Designing a minibinder against a DUF2807 protein

The target was a DUF2807 domain-containing protein from Bacteroidota.

Target sequence: MTTTKGNGILMQKMMPVSSFLHLHLSVNGQVELYQSDEERVEFEADENLIDYVTATNSGRTLYVTAEAGYRGLDFTSLKVKVYFRQLAKMYVRCEHGDVISKTPISQSCPFEVKIQSGGNVILQVEVPALKMLIQSHGDVILRGKCIEADIKTQAEGNLFARELIAEDVRIRNMSEGNVEVMSNRTISIAHFGEGYVHYYGNGKLIDVNQKGEGEIIHKRLIL

Starting minibinder sequence: GSKFFDPKKFSKKIKDLLKEKGIDLPEDLIVDDDMFDTVFDFYNKVSTEELKKRVLFLAKRLQ

All structures and binding outcomes here were predicted computationally, not measured.

Step 1. Bottom line on mutating the binder's Lys3 to Thr and Tyr43 to Lys: much poorer predicted binding than the starting design, which remained the running best. Both residues sat in loops. Lys3 had hydrogen bonded through its backbone to the target's His137, and Tyr43 had rested against the target's Phe192 and Lys211. The variant could not be placed reliably. Swapping a ring for a positive charge beside a target lysine was a plausible cause, though neither mutation was tested alone.

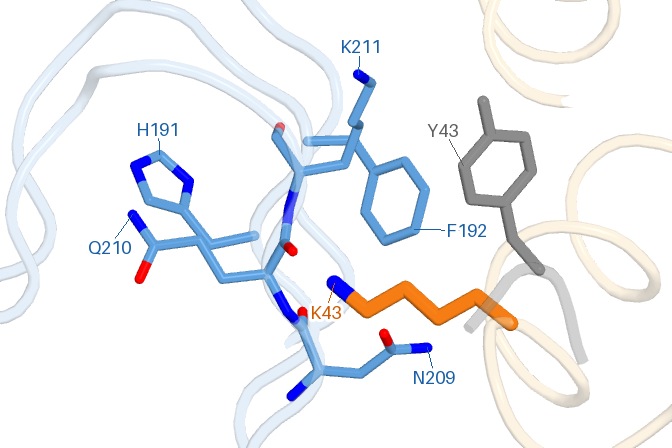
Tyr43 to Lys, laid onto the earlier pose near the target's Phe192 and Lys211, with the old side chain gray, the new one orange and target residues blue. The close-ups each come from a single predicted structure, whose polar contacts are dashed; the text goes by what most predictions agree on, which may be fewer bonds.

Step 2. With Phe5 to Arg and Phe10 to Tyr, predicted binding held steady, and the running best was unchanged. Arg5, in the opening loop, still lay against the target's Gln135 and traded packing for a hydrogen bond at Gln154. In helix 1, Tyr10 kept its contacts with the target's Gln154 and Met174 and added hydrogen bonds to Glu156 and the Ala155 backbone. The binder's Lys13 also paired with target Glu194. These polar contacts may only have replaced bonds to water.

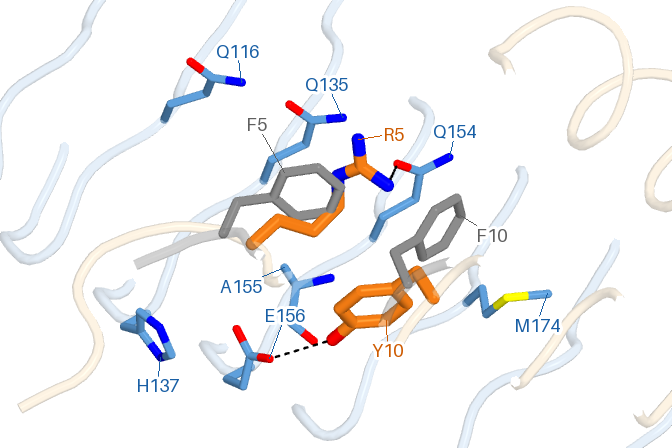
Phe10 to Tyr and Phe5 to Arg, with the target's Gln135, Gln154, Ala155, Glu156 and Met174.

Step 3. The modelled interface for Lys9 to Gln, Phe10 to Tyr and Asp41 to Leu was likely worse than that of the running best, so the set was dropped. Two salt bridges disappeared, from Lys9 in helix 1 to the target's Glu156 and from Asp41 in helix 2 to its Arg170. The neutral replacements only grazed the target, while Tyr10 lay against target Gln154 and Ala155. The lost charge pairs seemed the likeliest explanation.

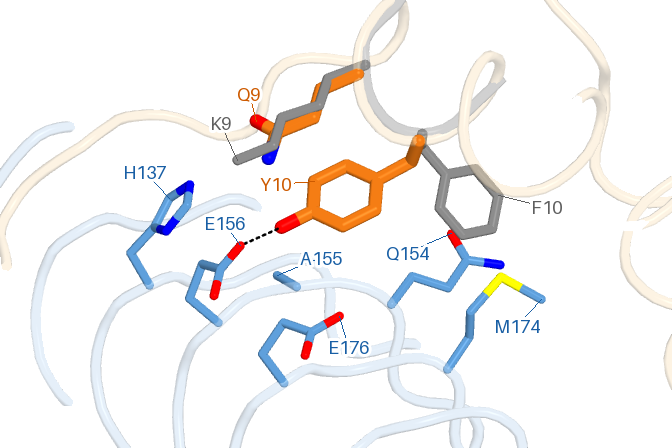
Phe10 to Tyr and Lys9 to Gln, near the target's Gln154, Ala155 and Glu156.

Step 4. Bottom line on Asp33 to Asn and Phe42 to Asn: improved predicted binding, and a new running best. Both sat in helix 2. Asp33 had only brushed the target, whereas Asn33 hydrogen bonded to its Lys152 and Gln154, perhaps because an amide can both donate and accept. Phe42 had made no lasting contact, and Asn42 just reached target Asn209. The binder's Lys3, Phe4 and Phe36 gained packing, although Phe4 lost a backbone hydrogen bond to target His137. Position 33 offered the clearer explanation, but the gain belonged to the pair.

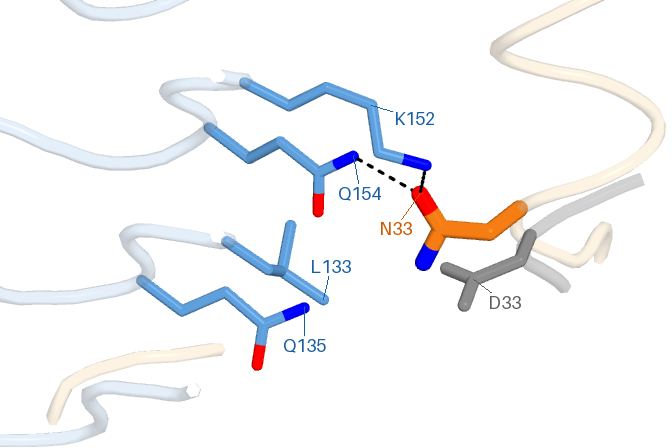
Asp33 to Asn, beside the target's Leu133, Gln135, Lys152 and Gln154.

Step 5. With Phe36 to Trp, predicted binding deteriorated sharply, and the step 4 design stayed ahead. From helix 2, Phe36 had nestled among the target's Lys152, Gln154, Arg172 and Met174. Trp36 kept only Gln154 and Met174, and the binder's Asn33 lost its hydrogen bond to that glutamine. The double ring was probably too bulky to settle against the long lysine and arginine side chains.

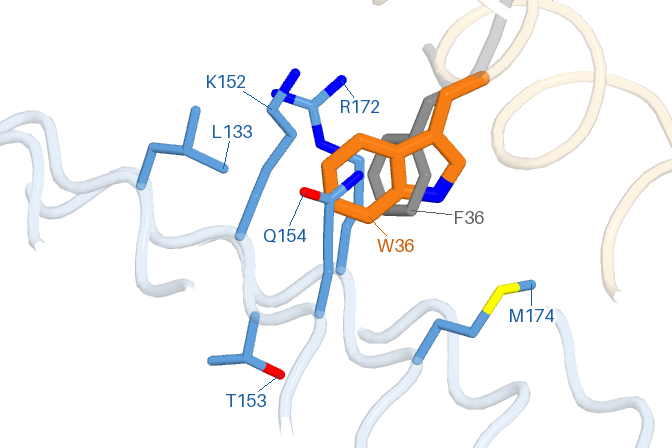
Phe36 to Trp, among the target's Lys152, Gln154, Arg172 and Met174.

Step 6. The modelled interface for Phe36 to Asn and Asp37 to His was likely far worse than that of the running best, and the pair was discarded. No dependable binding arrangement emerged. Together, the mutations removed the ring at 36 and the neighboring acid that had formed salt bridges with the target's Lys152 and Arg172. Either loss could have undermined helix 2's hold.

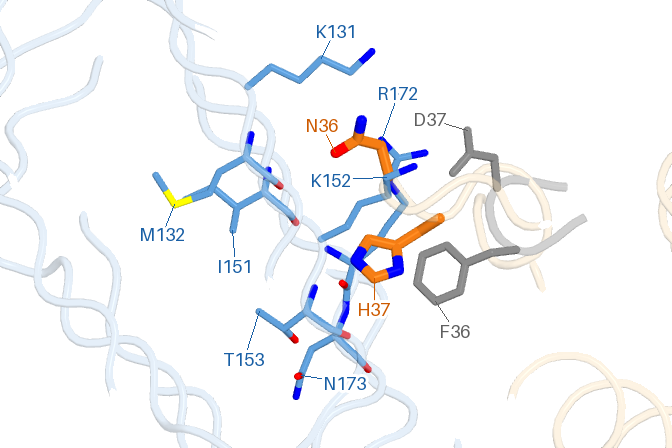
Phe36 to Asn and Asp37 to His, laid onto the earlier pose near the target's Lys152 and Arg172.

Step 7. Bottom line on Phe40 to Lys: much poorer predicted binding, so phenylalanine stayed. This helix 2 residue had covered the target's Arg172, Asn173, Met174, Ala190 and Phe192, with its backbone hydrogen bonded to Asn209. With lysine, the binder's position became uncertain. Burying a charge in this largely nonpolar patch, next to an arginine, was probably too costly.

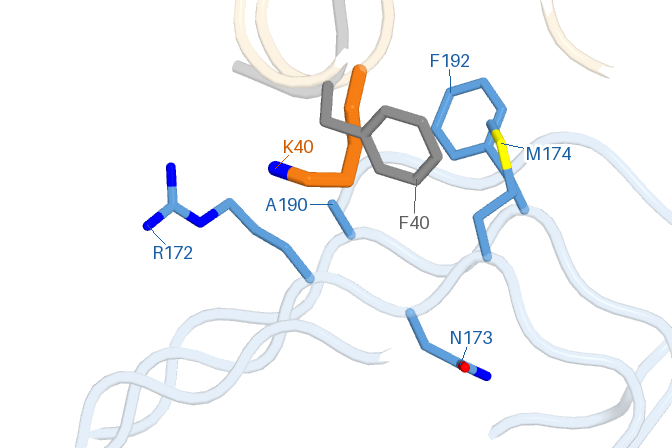
Phe40 to Lys, with the target's Arg172, Met174, Ala190 and Phe192.

Step 8. With Phe5 to Tyr, Phe10 to Gln and Asn33 to Asp, predicted binding deteriorated versus the running best, and none was kept. Tyr5 touched the target's Gln116 as well as Gln135, but Gln10 only skimmed the Gln154 and Met174 surface that Phe10 had covered. Returning to Asp33 removed both hydrogen bonds there, and the binder's Phe36 slipped away from target Lys152 and Arg172. This fitted a useful role for Asn33, although the missing ring at 10 could also have mattered.

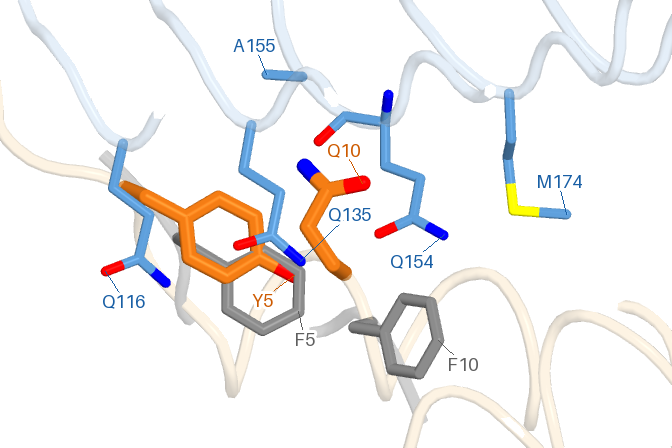
Phe5 to Tyr and Phe10 to Gln, near the target's Gln116, Gln135, Gln154 and Met174.

Step 9. The modelled interface for Phe5 to Tyr, Phe10 to Met and Asn33 to Arg was likely far worse than that of the running best, which stood. The variant had no trustworthy placement, leaving no new contacts to inspect. Arg33 would have put a long, positive side chain where asparagine had bonded to the target's Lys152. Repulsion was a reasonable guess, but the two lost phenylalanines clouded the picture.

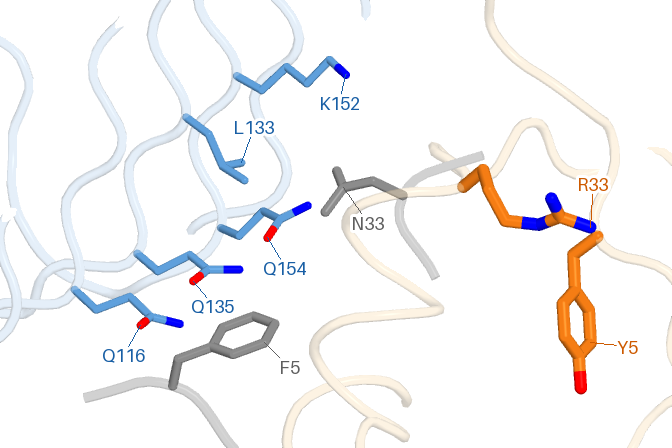
Asn33 to Arg and Phe5 to Tyr, with the target's Gln135, Lys152 and Gln154.

Step 10. Bottom line on Thr38 to Val: predicted binding was essentially unaffected, and threonine stayed. Although it lay in helix 2, position 38 made no persistent contact with the target in either form. Exchanging a hydroxyl for a methyl group there apparently mattered little.

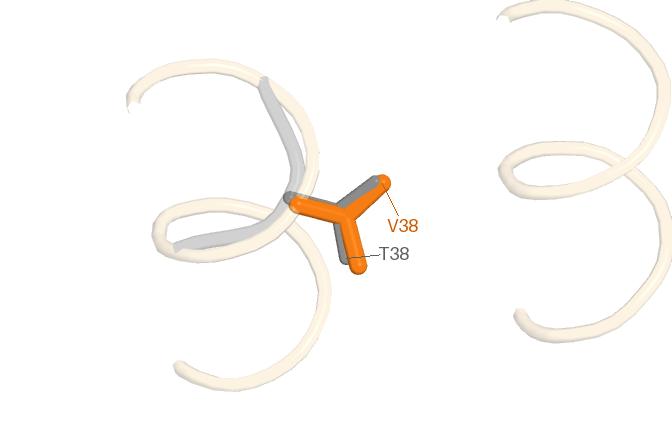
Thr38 to Val, with no target residue close enough to be drawn.

Step 11. With Asp37 to Ser, predicted binding fell far below the running best, and the mutation was rejected. Ser37 managed a hydrogen bond to the target's Lys152, but the salt bridges to Lys152 and Arg172 were gone, as was the bond from the binder's Asn33 to target Gln154. Extra packing by the binder's Leu17 and Asn44 did not compensate. This single mutation suggested that the two basic target residues needed a negative partner.

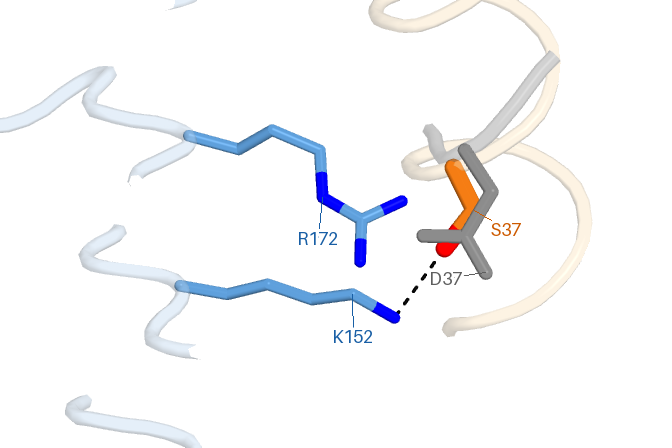
Asp37 to Ser, beside the target's Lys152 and Arg172.

Step 12. The modelled interface for Leu17 to Ile, Met35 to Ile and Phe57 to Glu was likely better than that of the running best, and all three were carried forward. In helix 1, Ile17 met the target's Phe192 and Lys211 just as leucine had. Positions 35 in helix 2 and 57 in helix 3 stayed clear of the interface. The one new contact was a hydrogen bond from the binder's Lys45 to the backbone of target Val208. The contacts did not readily explain the gain.

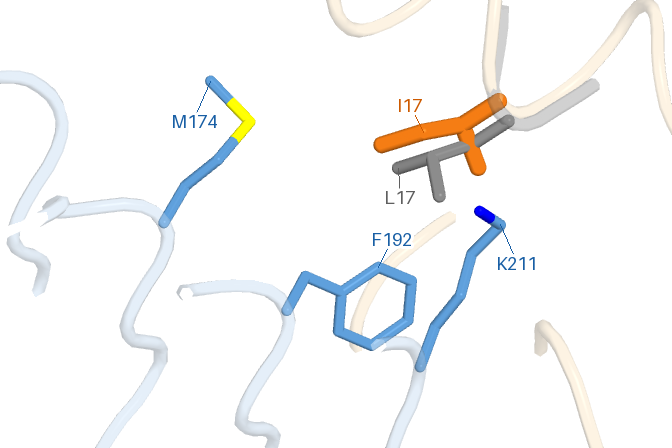
Leu17 to Ile, near the target's Met174, Phe192 and Lys211.

Step 13. Bottom line on Phe4 to Tyr: predicted binding was about the same, so the step 12 design remained the running best. The loop residue's ring still lay across the target's Glu95, Ser117, Gly118 and His137. Tyr4 added a hydrogen bond to the Glu95 backbone and another from its own backbone to His137. The shared ring seemed to matter more than these additions.

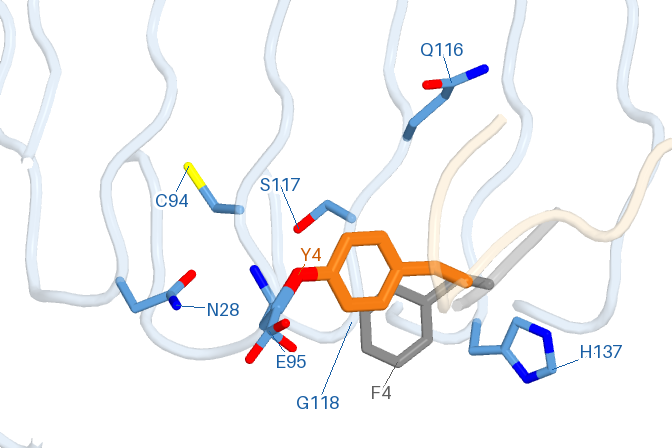
Phe4 to Tyr, with the target's Glu95, Ser117, Gly118 and His137.

Step 14. With Ile17 to Glu and Phe40 to Asp, predicted binding deteriorated steeply, and both were dropped. No convincing complex was found. The original side chains had both touched the target's Phe192, from different helices. Two acids probably suited that greasy surface poorly, even with the target's Lys211 and Arg172 nearby.

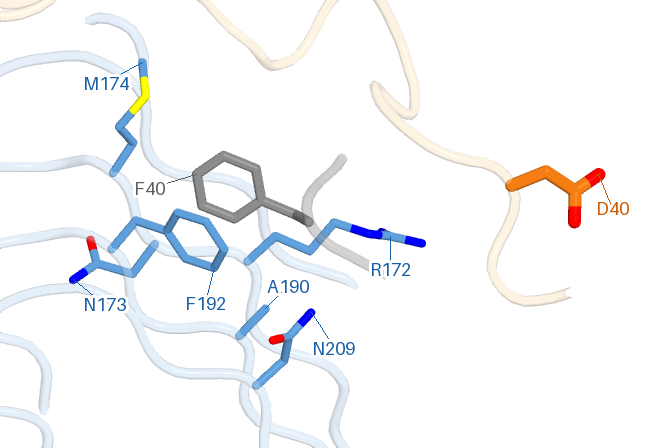
Phe40 to Asp, laid onto the earlier pose near the target's Arg172, Met174 and Phe192.

Step 15. The modelled interface for Phe40 to Met was likely better than that of the running best, which it replaced. Met40 preserved the contacts with the target's Arg172, Met174, Ala190 and Phe192 and the backbone bond to Asn209, and also reached Asn173. The binder's Ile17 gained packing against target Met174 as Lys13 lost it, and Asp37 nestled against target Arg172. A flexible, nonpolar chain may have followed this surface more closely than a rigid ring.

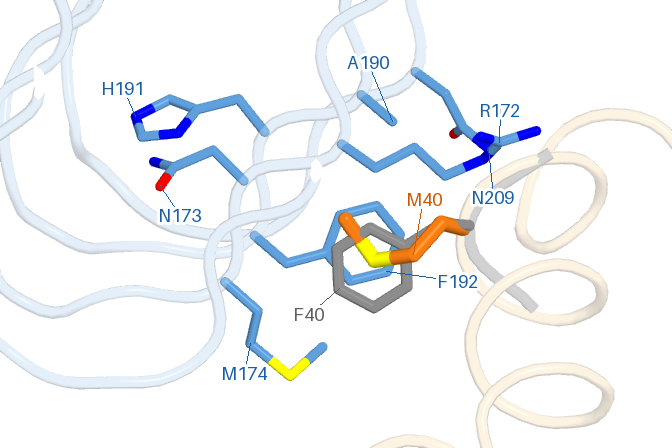
Phe40 to Met, among the target's Arg172, Asn173, Met174, Ala190 and Phe192.

Step 16. Bottom line on Asp37 to Pro and Asp41 to Pro: much poorer predicted binding, so both aspartates stayed. Between them they had formed salt bridges with the target's Lys152, Arg170 and Arg172. The variant could not be positioned with any certainty. Besides erasing the charges, the prolines may have distorted helix 2, since proline lacks the backbone hydrogen that helices rely on.

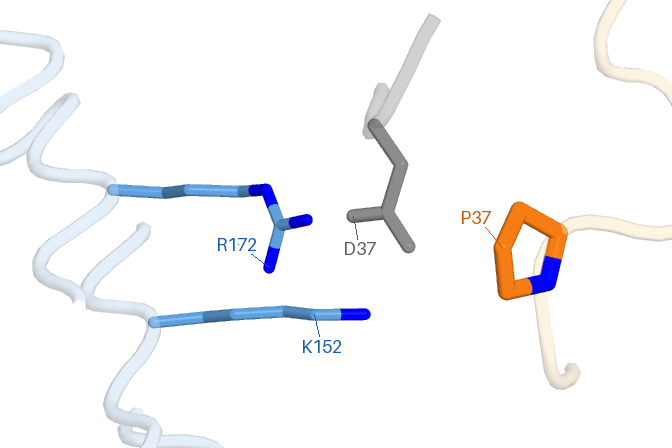
Asp37 to Pro, laid onto the earlier pose beside the target's Lys152 and Arg172.

Step 17. With Phe10 to Tyr and Met40 to Glu, predicted binding dropped far below the running best, and neither was adopted. Again there was no reliable placement. Tyr10, at a position facing the target's Gln154, had been tolerated in step 2, so suspicion fell on Glu40. Like lysine and aspartate before it, it brought a charge to the patch around the target's Met174 and Phe192.

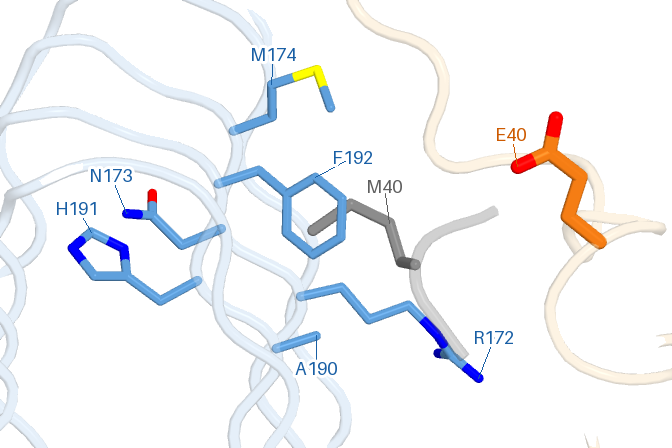
Met40 to Glu, laid onto the earlier pose near the target's Met174, Ala190 and Phe192.

Step 18. The modelled interface for Glu20 to Pro was likely equal to that of the running best, and glutamate was retained. This helix 1 residue had formed a salt bridge with the target's Lys211, whereas Pro20 made no regular contact. That charge pair was evidently dispensable, perhaps because it was exposed to water.

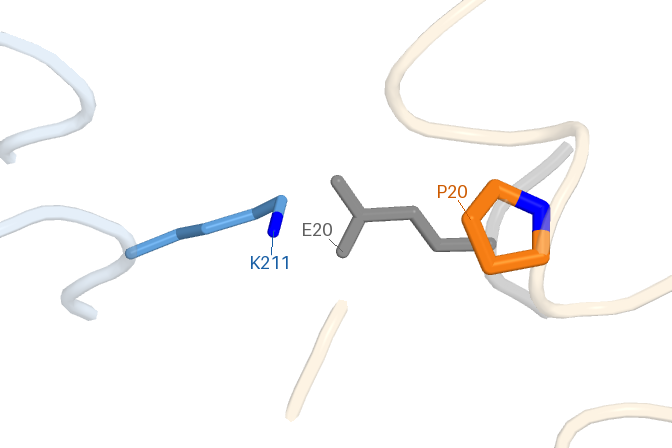
Glu20 to Pro, near the target's Lys211.

The best design overall came from step 15, with a confidently modelled interface and far better predicted binding than the start. It carried Leu17 to Ile, Asp33 to Asn, Met35 to Ile, Phe40 to Met, Phe42 to Asn and Phe57 to Glu.

Final sequence: GSKFFDPKKFSKKIKDILKEKGIDLPEDLIVDNDIFDTVMDNYNKVSTEELKKRVLELAKRLQ

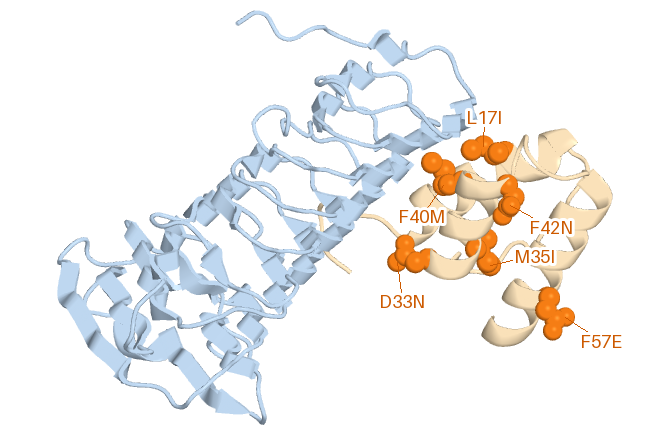
The whole final complex, with the target pale blue, the binder pale orange and side chains that differ from the start as orange spheres.

For this target, the predictions favored an interface centered on the binder's helix 2. Position 40 wanted a nonpolar side chain over the target's Met174, Ala190 and Phe192, with methionine ahead of phenylalanine. Position 36 preferred phenylalanine, and position 37 an aspartate facing the target's Lys152 and Arg172. With less direct evidence, the predictions also supported Asp41 beside the target's arginines, Asn33 for hydrogen bonding, nonpolar packing at 17, and aromatic rings at 4, 10 and 43.

They argued against a charge of either sign at 40, extra bulk at 36, and removing the acids of helix 2 or replacing them with proline. Adding hydrogen bonds around positions 4, 5 and 10 brought no predicted benefit, while positions 20 and 38 tolerated the mutations tried.